Student: The target is the HTH-type transcriptional regulator MgrA from Brachyspira, with this sequence: MENFIIGKLIKQLHIALENNFNKFSKKYKLTSSQMDILIFLIHNENKIVNQRDIENFLSLSNPTIAGTLLRLEKKGFIIRKISSKDKRYKEIYLTDKSRELKDIIFKYIRDNDNKMFLNMSEEEKENLKNIITKILNNIQK

The starting nanobody is: QLQLVESGGGLVQAGGSMRLSCAASRNIFFLTTGWHRQAPGKQRELVAKIENGELDYADSVKGRFTISRDNTKNTVYLQMNSLKVEDTAVYYCAADEGYRGPLYWGQGTQVTVSS

Backbone model:
Amino acid sequence: MENFIIGKLIKQLHIALENNFNKFSKKYKLTSSQMDILIFLIHNENKIVNQRDIENFLSLSNPTIAGTLLRLEKKGFIIRKISSKDKRYKEIYLTDKSRELKDIIFKYIRDNDNKMFLNMSEEEKENLKNIITKILNNIQK
Amino acid sequence: QLQLVESGGGLVQAGGSMRLSCAASRNIFFLTTGWHRQAPGKQRELVAKIENGELDYADSVKGRFTISRDNTKNTVYLQMNSLKVEDTAVYYCAADEGYRGPLYWGQGTQVTVSS
Repeated sequence: MENFIIGKLIKQLHIALENNFNKFSKKYKLTSSQMDILIFLIHNENKIVNQRDIENFLSLSNPTIAGTLLRLEKKGFIIRKISSKDKRYKEIYLTDKSRELKDIIFKYIRDNDNKMFLNMSEEEKENLKNIITKILNNIQK
Repeated sequence: QLQLVESGGGLVQAGGSMRLSCAASRNIFFLTTGWHRQAPGKQRELVAKIENGELDYADSVKGRFTISRDNTKNTVYLQMNSLKVEDTAVYYCAADEGYRGPLYWGQGTQVTVSS
């Protein structure tokens, strides 16, 4: 009974966060999947990223990478080039259009966190982190 | 979907050294990885992390602890030198798939520093 109640609240929180991210993504004419890949690329912009890396990364998170990359390329957010090291794979590069979104994305992340923790003390935030982490450790074993 | 398994903890005398290992079940090259610790009665705190090739350390361990990562072995290490009783804690490996990706934790390994 008690575990069921907590799991329901966690699911509701996840749905609310997902809906907020979808709304944010739509403001920039992107699906949430397209935005997720863009965020991954921005986070890893100092590394050489190929299509296989993204496929491997998102096989743990989301489906259908090839279609999403084509849409991002068509929309001008990325450029794909055949790798000089392995011609079976394309290297992924951000465009200036993507770099212009970087600050907007970081602002969204900060604003979303601030909204989540409104009227919470620093102690409450830290306790919540510890509690969630313990739950995750229990479930992921 | 990512498993993290810590090893190398145990009992060590103050002033001693210990190396913790964290084996990941898959490639960690694109992940932020690191170590946290939780002493009895304290909140969990960041000890060290590798983010985009940059190393970050808690002030309390700078100069004594070194984080490193072997991407060919999918393993993160924490070398702990000049250990103090205050370093006694459960040490947790963590891997972060980014803003919207999951955060993974290991089971923790106990480090006990005796005087």

All structures and binding effects here are inferred by computation, not measured.

The first candidate carries E97A, in the binder's CDR3. How does it fare?

Tutor: Predicted binding is improved. Alanine rests against target F57 just as glutamate does, so the gain may come from removing a charge beside an aromatic ring. In the binder's framework, Q43 loses its hydrogen bond to target N127, and R44 leaves target T133. E97A enters the parent sequence, the best design so far and the basis for the next comparison.

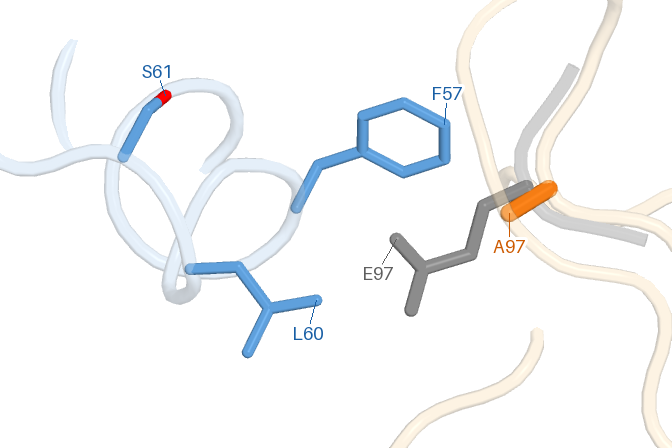
E97A beside target F57, L60 and S61, with the old side chain in gray, the new one in orange and target residues in blue. Throughout, dashed lines are the polar contacts of just the one model drawn; the discussion ignores those that don't recur across predictions.

Student: What about F30R, in CDR1?

Tutor: Predicted affinity is far lower. The binder's F30 nestles among target F40, N44, K47, V49 and D53, whereas the arginine candidate cannot be placed reliably on the target. A flexible, charged side chain probably substitutes poorly for a ring in this partly hydrophobic site. The parent sequence stays.

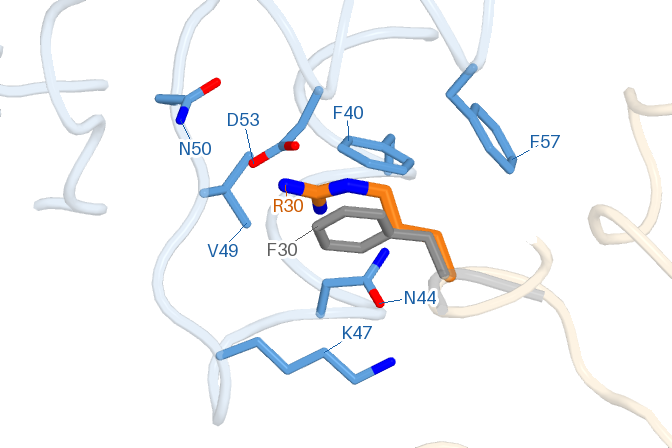
F30R laid onto the parent sequence's pose, among target F40, N44, K47, V49 and D53.

Student: Suppose F29Q in CDR1 comes with Y99R in CDR3?

Tutor: The predicted effect is negative, so neither is kept. Binder Q29 retains the backbone hydrogen bond to target K47 but loses the ring's contact with it. Binder Y99 lies against target Y108 and I109 and hydrogen-bonds to N112; arginine turns instead to target F21 and forms salt bridges with E18 and D36. The binder's R100 already uses those acids and now loses F21, so the arginines may compete, though either swap could be responsible.

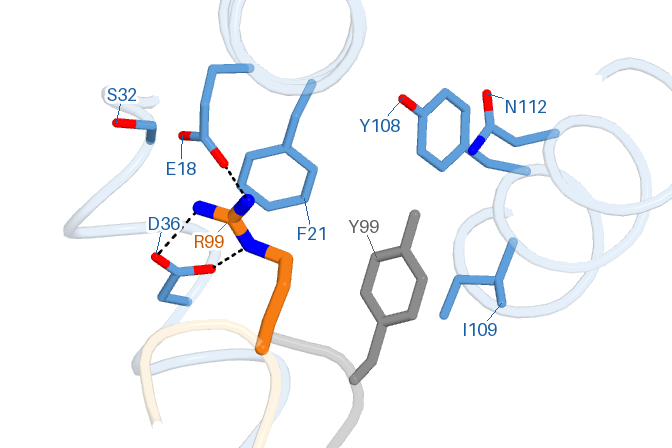
Y99R with target E18, F21, D36, Y108, I109 and N112.

Student: And L31F, in CDR1, together with Y99F?

Tutor: This candidate is expected to be a stronger binder. Its F31 meets target F57, as leucine does, and its F99 keeps target Y108 and I109 while giving up the hydrogen bond to N112. Binder Q43 also gains hydrogen bonds to target N127 and N130. Pairing aromatic rings at F57 may help, but the swaps cannot be credited separately. Both join the parent sequence.

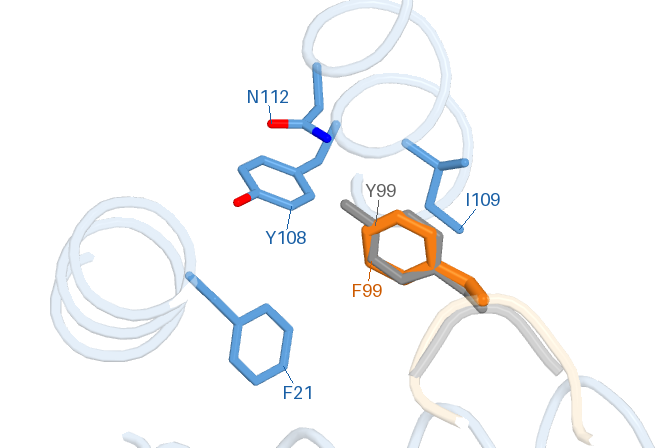
Y99F beside target F21, Y108, I109 and N112.

Student: What does R100D do in CDR3?

Tutor: It is computed to be strongly unfavorable and is dropped. The binder's R100 forms salt bridges with target E18 and D36 and lies along F21. With aspartate, no dependable model of the complex emerges, plausibly because an acid would face other acids where there was a complementary positive charge.

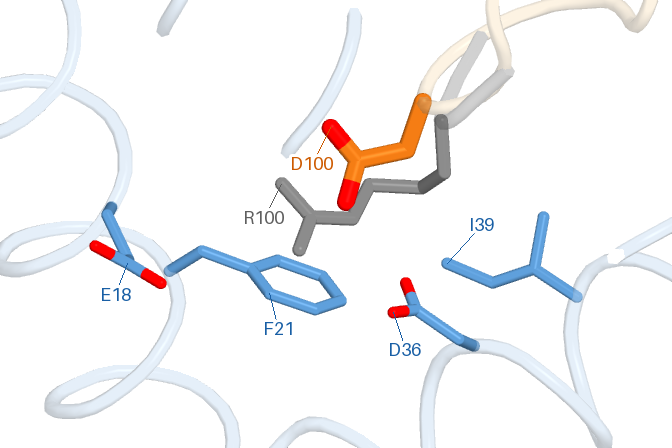
R100D with target E18, F21, D36 and I39.

Student: How about R100T, combined with R26G in CDR1?

Tutor: Predicted binding is reduced. Threonine touches target D36 and I39 but cannot replace the salt bridges. The binder's R26 hydrogen-bonds to the backbone of target N56, while glycine makes no lasting contact. Either loss could matter, and the parent sequence keeps both arginines.

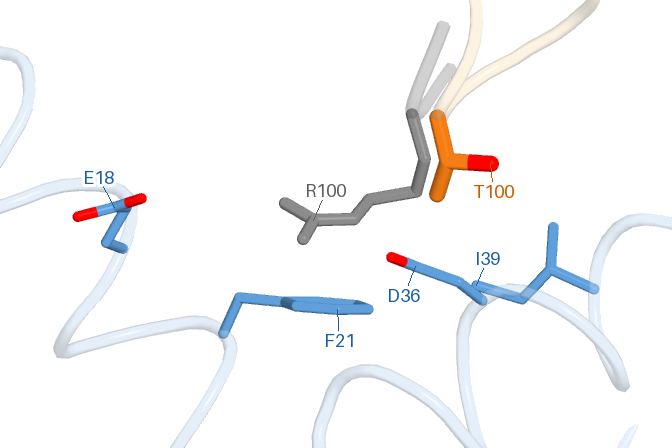
R100T near target E18, F21, D36 and I39.

Student: What happens with F30L?

Tutor: Predicted affinity is lower, so F30 stays in the binder. Leucine still reaches target F40, N44, V49, D53 and F57, but no longer K47. Hydrophobic character alone seems insufficient here: the broad, flat ring probably fills the site more completely than a smaller, branched side chain.

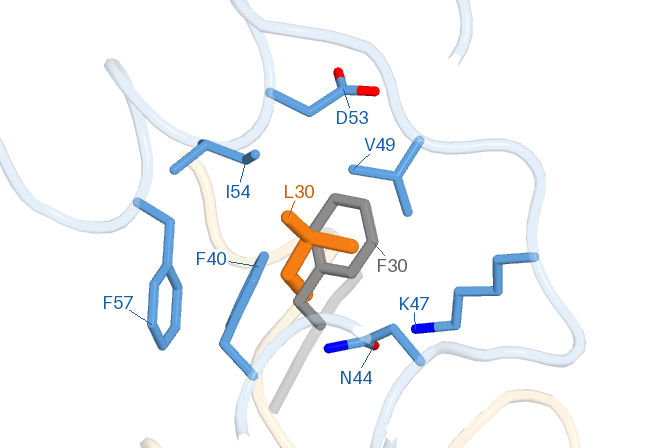
F30L among target F40, N44, K47, V49, D53 and F57.

Student: In CDR2, how does N52F fare?

Tutor: It is expected to give a much weaker binder and is not kept. The binder's N52 hydrogen-bonds to the backbone of target H43 and to K47. Phenylalanine's side chain can do neither, and its bulk may not fit. That remains an inference, since the candidate's position on the target is uncertain.

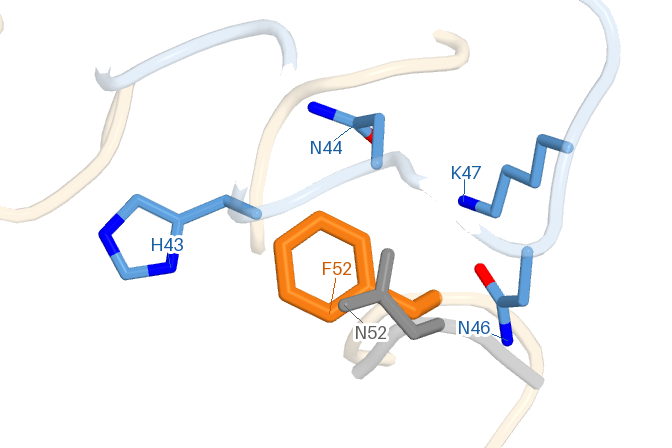
N52F beside target H43, N44, N46 and K47.

Student: What about A97G and F99L together in CDR3?

Tutor: Predicted binding is greatly reduced. Glycine lets go of target F57, and leucine leaves target Y108 and I109 for D36, I39, F40 and F57. The binder shifts, losing the hydrogen bonds made by its R26 and Q43. A more flexible loop without its aromatic anchor may settle differently, though the effects cannot be separated. Neither swap carries forward.

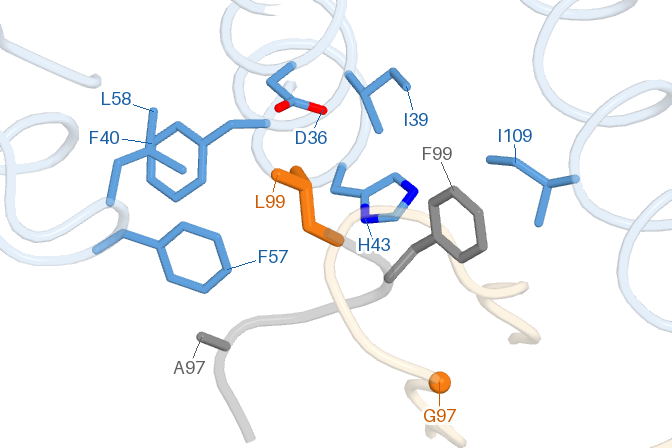
F99L and A97G with target D36, I39, F40, F57 and I109.

Student: And E51Q in CDR2 alongside R100F?

Tutor: The predicted effect is strongly negative, leaving the parent sequence as it is. Binder Q51 only grazes target H43, which glutamate rests against. Binder F100 finds target F21, I39, Y108 and I109, but the salt bridges disappear and neighboring F99 loses target Y108. Added hydrophobic contact apparently does not make up for these losses.

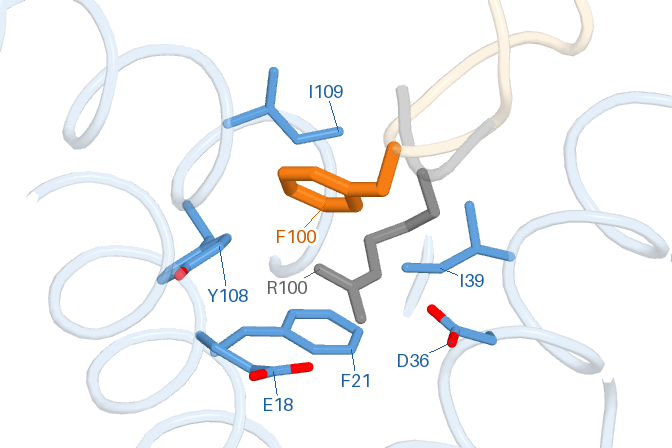
R100F among target E18, F21, D36, I39, Y108 and I109.

Student: What comes of pairing F31L with R100V?

Tutor: Predicted affinity is much lower, and both are set aside. The modelled complex is too uncertain for its contacts to be read. Leucine at binder position 31 reaches target F57 in the starting design, so suspicion falls mainly on valine, which cannot pair with target E18 and D36. This candidate does not isolate it, however.

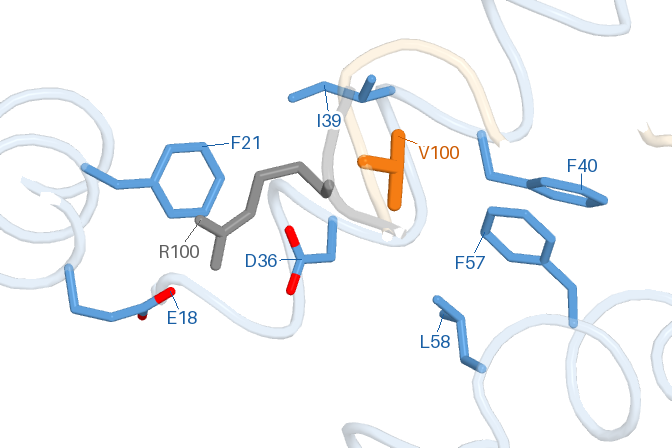
R100V with target E18, F21, D36, I39 and F57.

Student: Back in CDR1, what does F29W do?

Tutor: Predicted binding is essentially unchanged. Like phenylalanine, tryptophan leans on target K47 and hydrogen-bonds to it through the backbone, so the larger ring finds no new partner. Elsewhere, the binder's framework W105 loses target T133. The swap is not adopted.

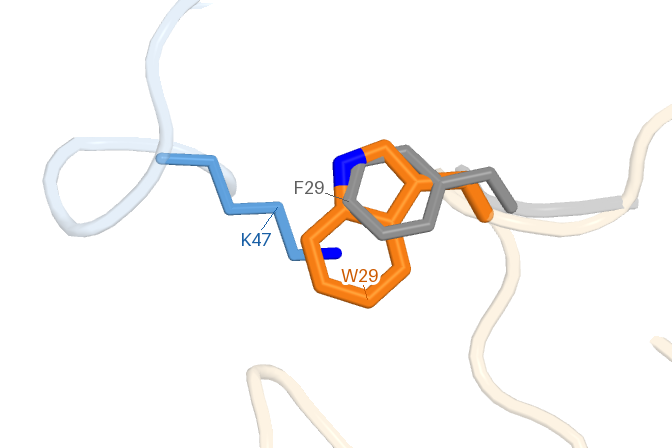
F29W beside target K47.

Student: And F29E at the same position?

Tutor: The predicted effect is positive, and F29E joins the parent sequence. The contacts do not readily explain it: glutamate only brushes target K47 and loses the backbone hydrogen bond, while binder F30 and A97 ease away from target F57. Binder N27 does gain a backbone hydrogen bond to target N56. A negative charge may suit the surroundings of K47, especially with the binder's positive R69 close to that lysine, but no salt bridge appears.

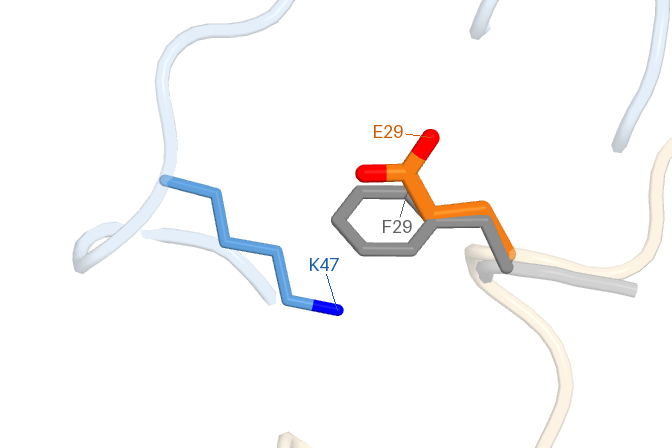
F29E beside target K47.

Student: How does a candidate with D56S in CDR2 and F99Y compare?

Tutor: Predicted affinity is about the same, so the parent sequence stands. Neither residue at binder position 56 steadily touches the target. Tyrosine keeps the ring's contacts with target F21, Y108 and I109 and restores the hydrogen bond to N112, while binder Q43 loses its bond to target N130. Unless the swaps offset each other, the ring seems to matter more than the hydroxyl.

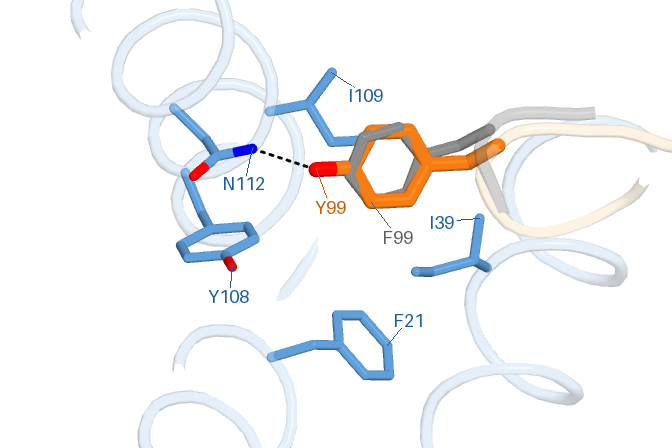
F99Y with target F21, I39, Y108, I109 and N112.

Student: What about R100K?

Tutor: It is computed to be highly unfavorable and is discarded. Lysine still lies against target F21 and D36 and forms a salt bridge with E18, but the bridge to D36 is gone. Binder N27 also loses its bond to target N56. Positive charge alone appears insufficient, probably because arginine's broad guanidinium group can span both acids and lysine's compact amino group cannot.

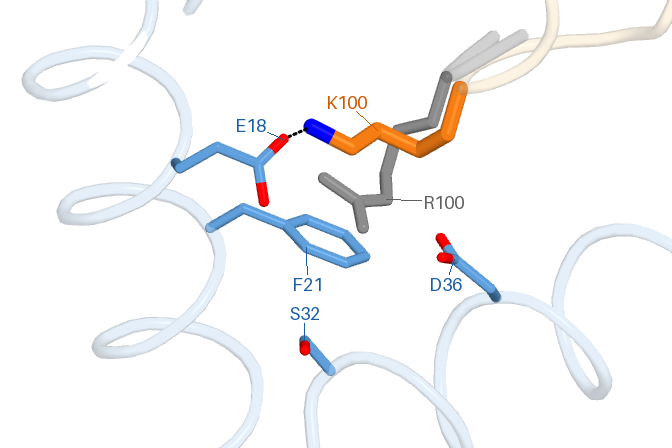
R100K with target E18, F21, S32 and D36.

Student: How does N27D, in CDR1, turn out?

Tutor: This candidate is expected to be a weaker binder, so asparagine stays. The backbone hydrogen bond to target N56 is lost, and aspartate sits near target D53, where like charges probably repel. Binder F30 and A97 regain contact with target F57, apparently without compensating. The value of an acid in this loop seems to depend on which charge it faces.

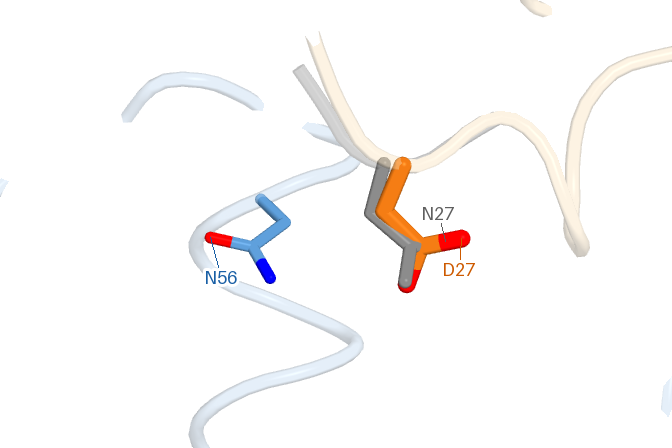
N27D beside target N56.

Student: What if R26Y and R100Y come together?

Tutor: Predicted binding is sharply reduced, and neither is retained. Binder Y26 preserves the contact and hydrogen bond with target N56 but loses the bond to S59. Binder Y100 touches target F21 and hydrogen-bonds to N112, with no salt bridges to E18 or D36. Their absence fits the other results at position 100, although binder N27 and N52 also lose hydrogen bonds here.

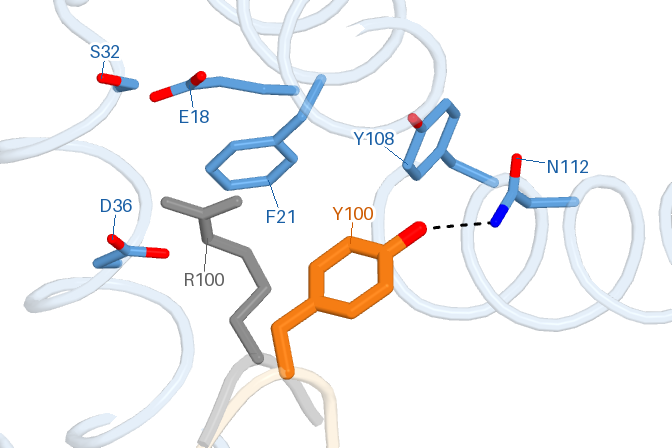
R100Y among target E18, F21, D36, Y108 and N112.

Student: And F30L combined with A97M?

Tutor: Predicted affinity is far lower, so the pair is dropped. Binder L30 keeps target N44, K47 and D53 but loses the hydrophobic F40 and V49. Methionine reaches target F40 and F57, where alanine only skims F57, while binder F31 loses that same ring and F99 loses target F21. The longer side chain may displace its neighbors, though F30L is already computed to be unfavorable alone in an earlier parent sequence.

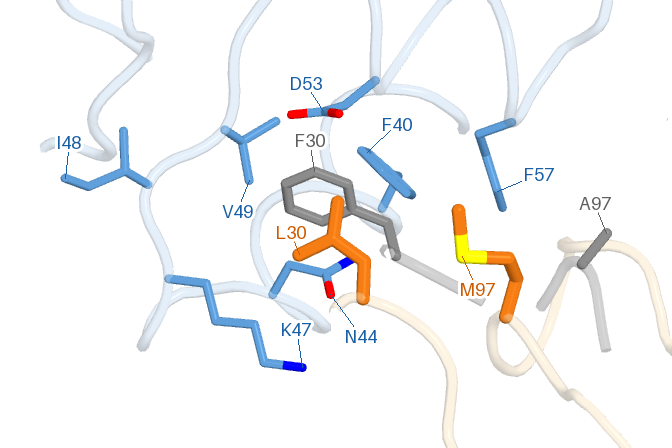
F30L and A97M among target F40, N44, K47, V49, D53 and F57.

Student: Which design is best overall?

Tutor: The one carrying F29E, L31F, E97A and Y99F. Its predicted binding is greatly improved over the start, and its interface is modelled with confidence.

Its sequence is: QLQLVESGGGLVQAGGSMRLSCAASRNIEFFTTGWHRQAPGKQRELVAKIENGELDYADSVKGRFTISRDNTKNTVYLQMNSLKVEDTAVYYCAADAGFRGPLYWGQGTQVTVSS

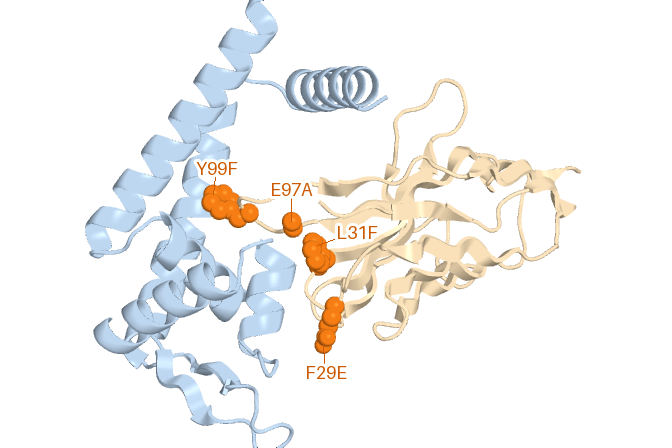
The whole final complex, with the target in pale blue, the binder in pale orange and the side chains that differ from the start as orange spheres.

Student: So what does this target want from a binder?

Tutor: The predictions favor arginine at binder position 100, bridging target E18 and D36; every candidate replacing it fares worse, even with lysine. They also favor phenylalanine at 30 against target F40 and V49, and phenylalanine or tyrosine at 99 against target F21, Y108 and I109. Phenylalanine at 31 appears to suit target F57, though it is never tested alone. Around these rings, binder N52 hydrogen-bonds to target H43, and binder R26 and N27 to target N56.

At binder position 97, small, uncharged alanine is preferred to glutamate, while at 29, near target K47, glutamate is preferred to a ring. The predictions argue against leucine or arginine at 30, a bulky ring at 52, and acids at 27 or 100, where they face the target's own. Glycine or methionine at 97 and leucine or arginine at 99 also look best avoided, although that evidence comes only from paired swaps.